# Side-chain swaps in a nanobody designed against an NfeD-like protein

The target is an NfeD-like C-terminal domain-containing protein from Oscillatoriales.

Target sequence: MPQAIEFLGESGMFFSNDKPELFSEAIEGVVEETISSLQPGRVRCFGSYWPAQLYKVECQVTLIPEQTVCIVGRVGITLLVMPR

Starting nanobody, numbered sequentially along the chain: QVQLVESGGGSVQAGGSLRLSCAASGYTSSLTEMGWFRQAPGKEREGVAALFVFFPGTYYADSVKGRFTVSLDNAKNTVYLQMNSLKPEDTALYYCAATRYYYDADGTLSNDLYWGQGTQVTVSA

Predicted starting complex, target first:
Amino acid sequence: MPQAIEFLGESGMFFSNDKPELFSEAIEGVVEETISSLQPGRVRCFGSYWPAQLYKVECQVTLIPEQTVCIVGRVGITLLVMPR
Amino acid sequence: QVQLVESGGGSVQAGGSLRLSCAASGYTSSLTEMGWFRQAPGKEREGVAALFVFFPGTYYADSVKGRFTVSLDNAKNTVYLQMNSLKPEDTALYYCAATRYYYDADGTLSNDLYWGQGTQVTVSA
């Protein structure tokens, strides 16, 4: 039985980390540090690095470094990502 | 190394409007959040309004929702605060603020925080 994953976003200076905000258009990112259903990781986009975690984690997925991903939202400053 | 320069402050009667500007210069390409704080005499500094630069998101303090609007001109690296329906309790020194997030050598998410010198807003009854 897969374990449910809570969104564990990092708070920004102004932005709440308790609810996800989904984007109307996905943004492309590249994995810097492995992201799995059990472990948040890191993505590159816009010339910077961001904490990142899987969105819709009902299946076992592992995103590995240099893999392209869809950034579909955020919680705080943590990005929510899906496989491309 | 980021410099923030505010302008647009002044004195206005209650019900009036002012528009604040904050021009950012230096290494601005990775600034993540930009926005406005204010501090009235004898009070703690409070967040007023902000936006997330690379991704959707705006913040407004409850006391200013519906009256203030924050916006960004990416081409000019300038964030604005449009203040309408001003009240005497909006009287304060208004500061522009900006953040950059990065991973330090230990792999911990850290931030740099930059402040302007502030611009005075005075609202008379």

All structures here are predictions, and every binding outcome is computed from their interfaces rather than measured.

## 1. Positions 55, 103 and 109

The first round swaps the binder's F to L at position 55, Y to D at 103 and L to F at 109. Predicted binding is greatly diminished, so the starting design stays. Originally, F55 in CDR2 lies among target F23, I27, C45, F46, W50 and L79, while in CDR3, Y103 meets target R42 and Y49 to P51, and L109 meets P51 and I77. The variant cannot be placed reliably, and no single swap can be blamed.

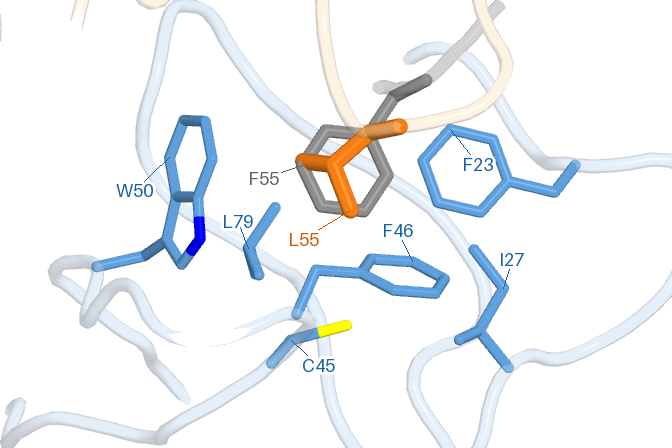
F to L at position 55 beside target F23, W50 and L79, with the old side chain gray, the new orange and target residues blue. Only one of the repeated predictions is pictured each time, with dashes for its possible hydrogen bonds; the description keeps to bonds found in a majority of the models.

## 2. Positions 54 and 103

With F to L at position 54 and Y to F at 103, predicted binding deteriorates relative to the starting design, which is retained. In CDR2, L54 keeps target F46 but loses W50, whereas F103 keeps the tyrosine's partners. The binder also moves, and its E33 and F52 leave target F15. Reduced aromatic contact may explain the decline.

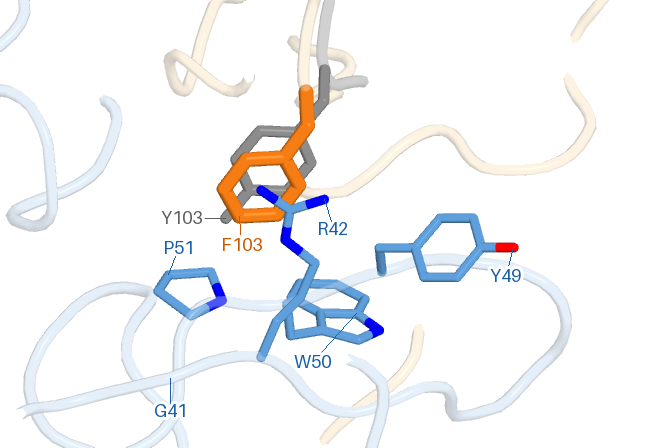
Y to F at position 103 beside target R42, Y49, W50 and P51.

## 3. Positions 31 and 33

The predicted effect of L to F at position 31 and E to I at 33, both in CDR1, is an improvement, and both are carried forward. Neither residue at 31 holds a steady contact. E33 lay against target G12, M13 and F15, hydrogen bonding to the M13 backbone; I33 instead meets F7 and F15. As the binder resettles, its framework F37 gains target F7, while its T99 and Y101 release M13. This aromatic surface plausibly suits a hydrocarbon better than a carboxylate.

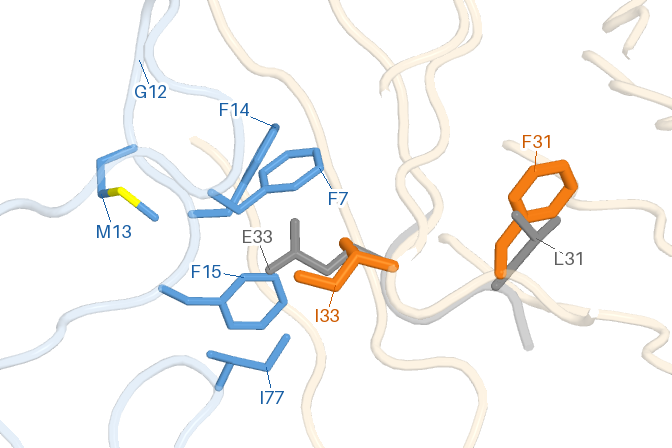
E to I at position 33 and L to F at 31, with target F7, M13 and F15.

## 4. Positions 52, 59 and 101

For predicted binding, the combination of F to M at position 52, Y to D at 59 and Y to T at 101 is beneficial, and it becomes the best design so far. In CDR2, flexible M52 adds target W50 to F15 and R74. D59 stays against target F14 and F15 and adds a hydrogen bond to the F15 backbone. T101 in CDR3 gives up target I77, only grazing I5 and Y49.

The binder shifts again: its I33 reaches target W50, and its Y103 trades R42, W50 and P51 for E32. The credit cannot be divided among the swaps.

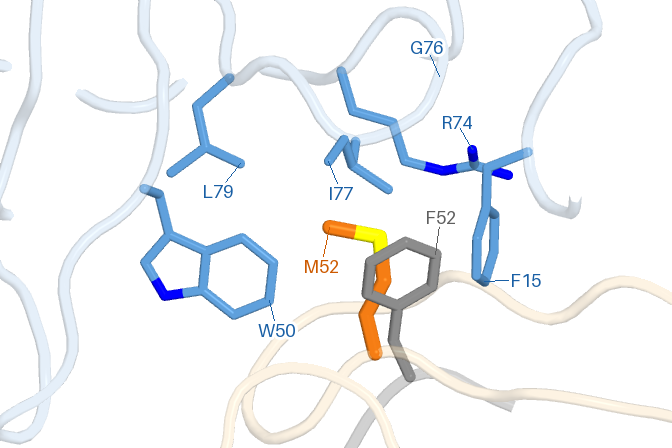
F to M at position 52 beside target F15, W50 and R74.

## 5. Positions 29 and 58

In the mutant with S to N at position 29 and T to I at 58, predicted binding is essentially preserved, and neither swap is adopted. Position 29 in CDR1 only brushes target F46 and G47, with asparagine also skimming S48. Position 58 in CDR2 remains at the fringe of target F15 and R74. Such marginal contacts probably leave little to gain.

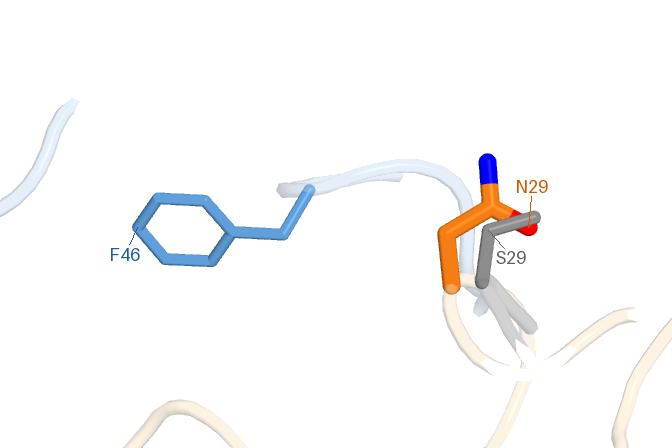
S to N at position 29 beside target F46.

## 6. Positions 30, 52 and 101

With S to F at position 30, M to R at 52 and T to I at 101, predicted binding deteriorates sharply, and the swaps are dropped. No dependable complex emerges. S30 and T101 were peripheral, but M52 sat against target F15, W50 and R74. A positive charge beside R74 is a plausible cause, though the other swaps may contribute.

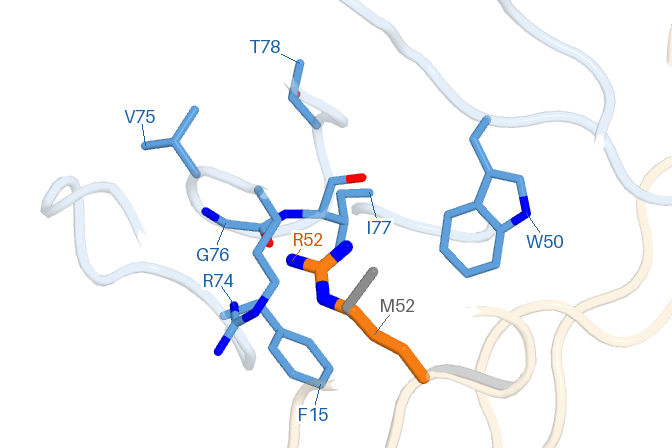
M to R at position 52, laid onto the earlier design's pose, with target F15, W50 and R74.

## 7. Positions 29 and 59

The predicted effect of S to N at position 29 and D to V at 59 is a large reduction, so neither is kept. The binder's placement becomes uncertain. Since N29 was tolerated in round 5, suspicion falls on valine, whose side chain cannot make the aspartate's hydrogen bond to the target F15 backbone.

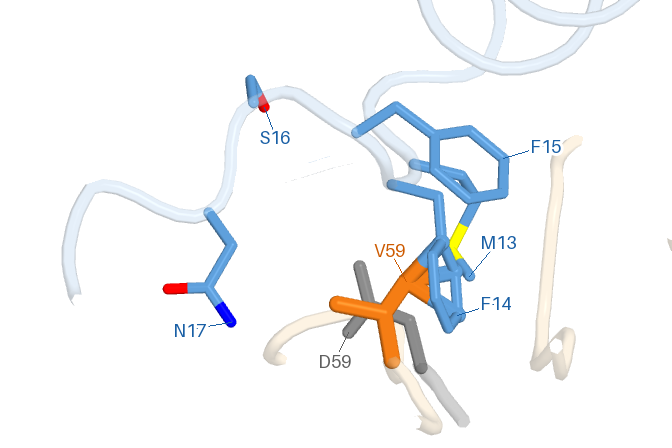
D to V at position 59 beside target F14, F15 and S16.

## 8. Positions 31 and 57

For predicted binding, F to L at position 31 with G to V at 57 is about neutral, and the best design so far stands. Either residue at 31 just grazes target S48, hinting that I33 mattered more in round 3. In CDR2, V57 presses against target F15, F23 and R74, where glycine made little contact. Binder M52 loses R74, however, perhaps cancelling the gain.

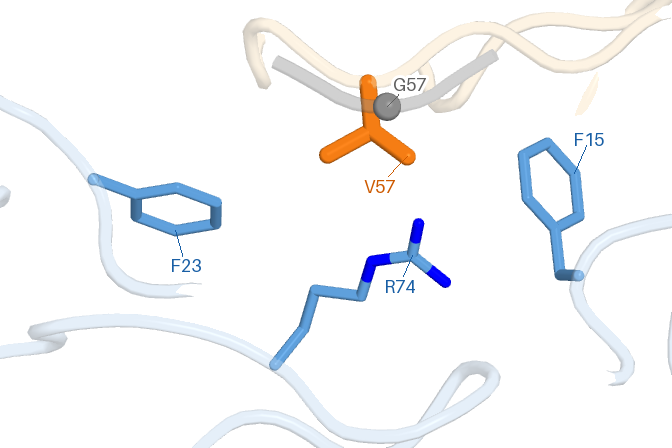
G to V at position 57 beside target F15, F23 and R74.

## 9. Positions 29 and 33

In the mutant with S to V at position 29 and I to P at 33, predicted binding is severely diminished, and both swaps are discarded. No trustworthy arrangement is found. S29 was marginal, whereas I33 touched target I5, L8, F15 and W50. Proline may forfeit that packing and distort the binder's backbone.

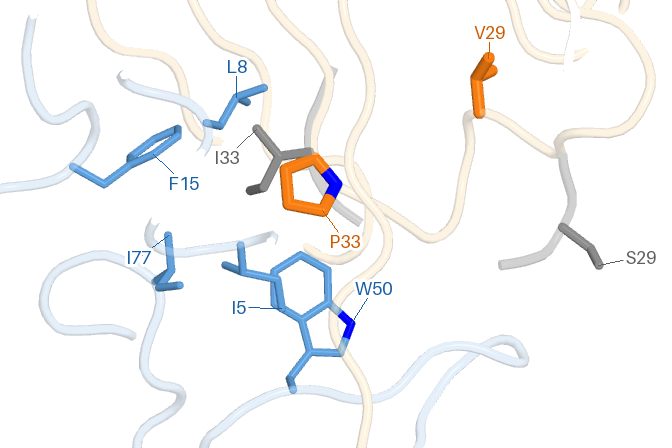
I to P at position 33 and S to V at 29, laid onto the earlier design's pose, with target L8, F15 and W50.

## 10. Positions 59, 111 and 112

With D to I at position 59, N to L at 111 and D to F at 112, predicted binding deteriorates steeply, and none is retained. The model yields no reliable complex. The swaps remove side chains that hydrogen bonded to the target: D59 to the F15 backbone and, in CDR3, N111 to Q3. D112 only skimmed target A4. The result echoes round 7 without isolating position 59.

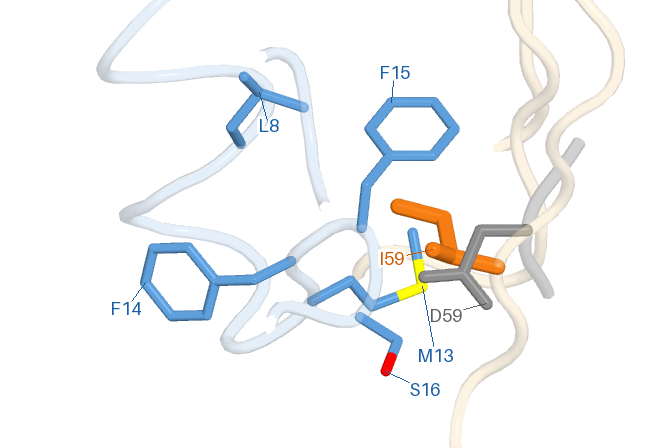
D to I at position 59 beside target M13, F14 and F15.

## 11. Positions 55 and 56

The predicted effect of F to E at position 55 and P to Y at 56 is a large reduction, and the pair is rejected. F55 occupied the patch formed by target F23, I27, C45, W50, I71 and L79; E55 makes no lasting contact. Y56 keeps proline's partner, target F23, and adds I27, apparently without compensating. Burying a charge in this nonpolar patch is probably too costly.

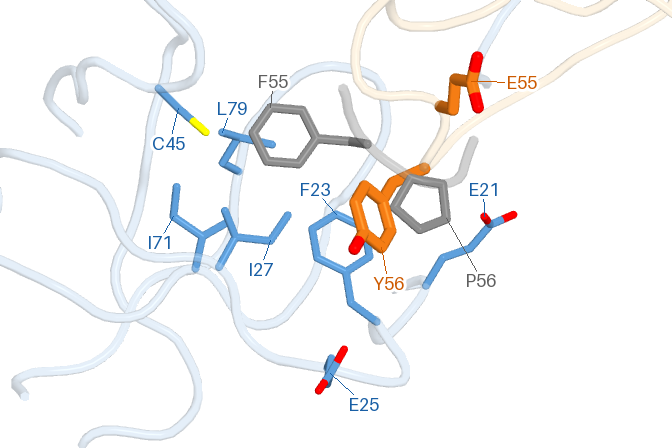
F to E at position 55 and P to Y at 56, with target F23, I27 and L79.

## 12. Positions 55, 109 and 111

For predicted binding, F to L at position 55, L to M at 109 and N to P at 111 are together detrimental, and none is kept. L55 retains target I27, W50 and L79 but loses F23, C45 and I71. M109 lets go of target R42, and P111 keeps A4 without the hydrogen bond to Q3. Binder Y103 also loses target E32 and its hydrogen bond to E33. These scattered losses seem to outweigh gains such as binder F31's backbone bond to target S48.

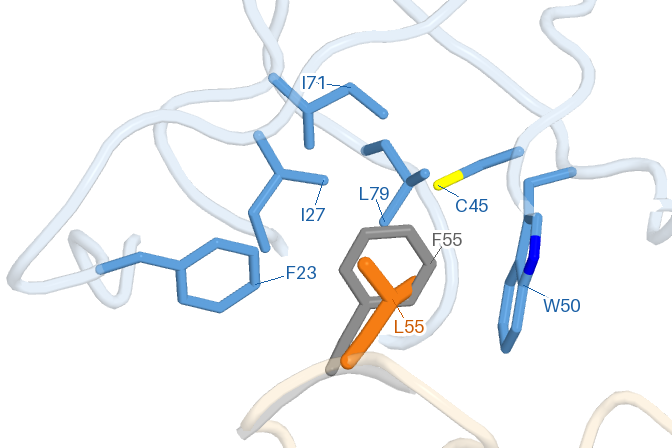
F to L at position 55 beside target F23, I27, W50 and L79.

## 13. Positions 50 and 111

In the mutant with A to K at position 50 and N to A at 111, predicted binding is greatly diminished, so the best design so far remains. K50 in CDR2 still meets target F14 and F15, while A111 exchanges Q3 and A4 for L8. The binder is displaced, its I33 losing target W50 and its F37 losing F14. A long, charged side chain may fit poorly where alanine nestled against the rings.

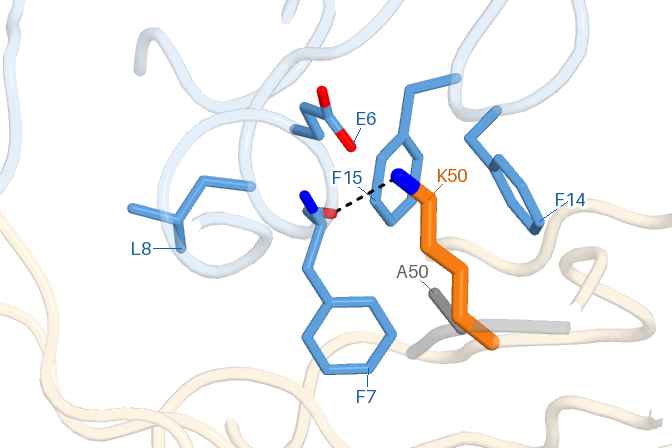
A to K at position 50 beside target F7, F14 and F15.

## 14. Positions 102, 103 and 112

With Y to D at position 102, Y to L at 103 and D to A at 112, predicted binding deteriorates, and these CDR3 swaps are set aside. None of the new residues engages the target steadily. Y102 and D112 were marginal already, so the likeliest loss is Y103, which rested against target E32 and Y49 and hydrogen bonded to E33.

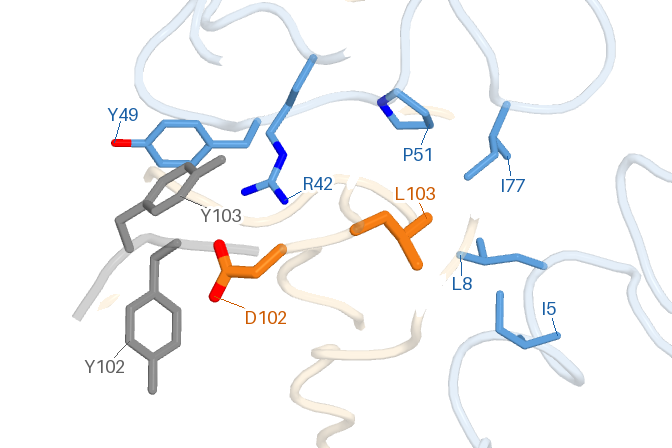
Y to L at position 103 and Y to D at 102, with the old binder laid onto the new pose, near target R42, Y49 and P51.

## 15. Positions 32 and 55

The predicted effect of T to Q at position 32 and F to I at 55 is an improvement, and both are carried forward. Q32 in CDR1 keeps target W50, drops I5 and hydrogen bonds to the Y49 backbone. I55 loses target I27 and I71 but holds F23, C45, W50 and L79. Binder S30 gains contact with target G47, and the backbone of binder P56 bonds to target R74. The new hydrogen bonds may explain the gain, though neither swap is tested alone.

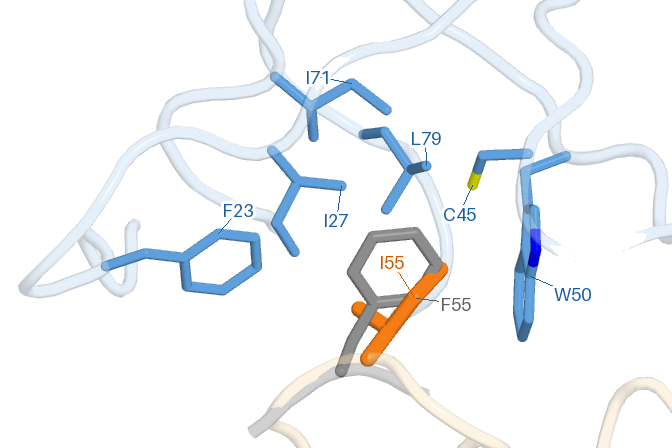
F to I at position 55 beside target F23, C45, W50 and L79.

## 16. Positions 58 and 59

For predicted binding, T to S at position 58 with D to P at 59 is strongly detrimental, and neither is adopted. The S58 backbone gains a hydrogen bond to target R74. P59 touches target F15 and G76, but loses F14 and the bond to the F15 backbone. Binder I33 also leaves F15, and binder S30 leaves F46 and G47. Proline probably disturbs the fit beyond its own position.

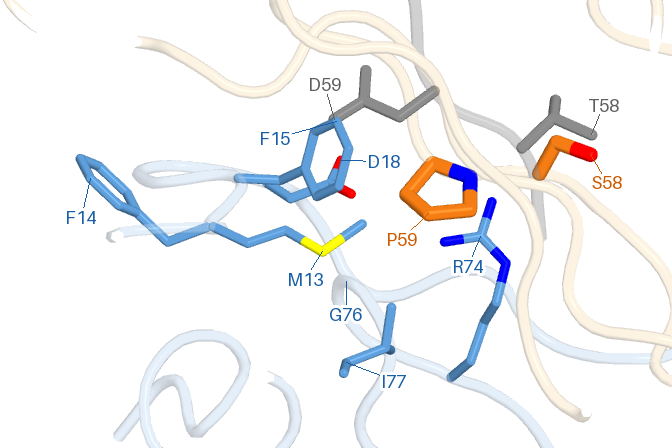
D to P at position 59 and T to S at 58, with target F14, F15 and R74.

## What the target wants from a binder

The best design overall comes from round 15 and is predicted to bind far better than the start, with a confidently modelled interface. It carries F31, Q32, I33, M52, I55, D59 and T101.

Final sequence: QVQLVESGGGSVQAGGSLRLSCAASGYTSSFQIMGWFRQAPGKEREGVAALMVFIPGTDYADSVKGRFTVSLDNAKNTVYLQMNSLKPEDTALYYCAATRTYYDADGTLSNDLYWGQGTQVTVSA

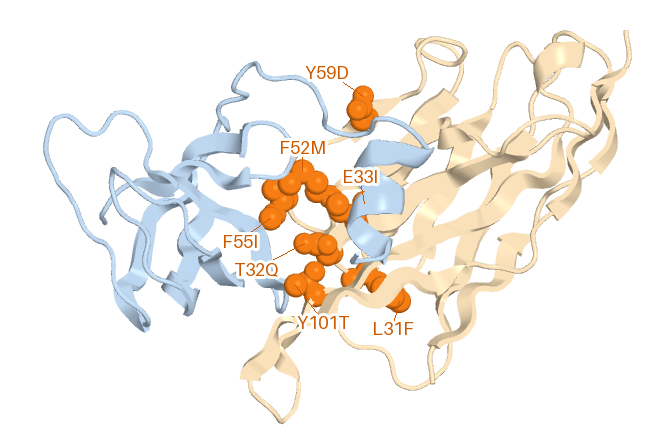
The whole final complex, with the target pale blue, the binder pale orange and side chains that differ from the start as orange spheres.

The predictions favor a nonpolar centre. Binder I33 and M52 bridge target F15 and W50, small A50 fits against F14 and F15, and F54 covers F46. Position 55 suits isoleucine or phenylalanine against target F23, C45, W50 and L79, although both leucine variants fare worse. Binder F37, L113 and W115 cover target F7.

Around this centre, the predictions favor hydrogen bonds from binder S30, Q32 and D59 to the target backbone at F46, Y49 and F15, respectively, and from binder Y103 to target E33. Binder positions 29, 31 and 57 look more tolerant.

Because the swaps come in groups, the warnings are inferences: avoid charge at positions 50, 52 and 55, proline at 33, and replacing D59 with valine, isoleucine or proline.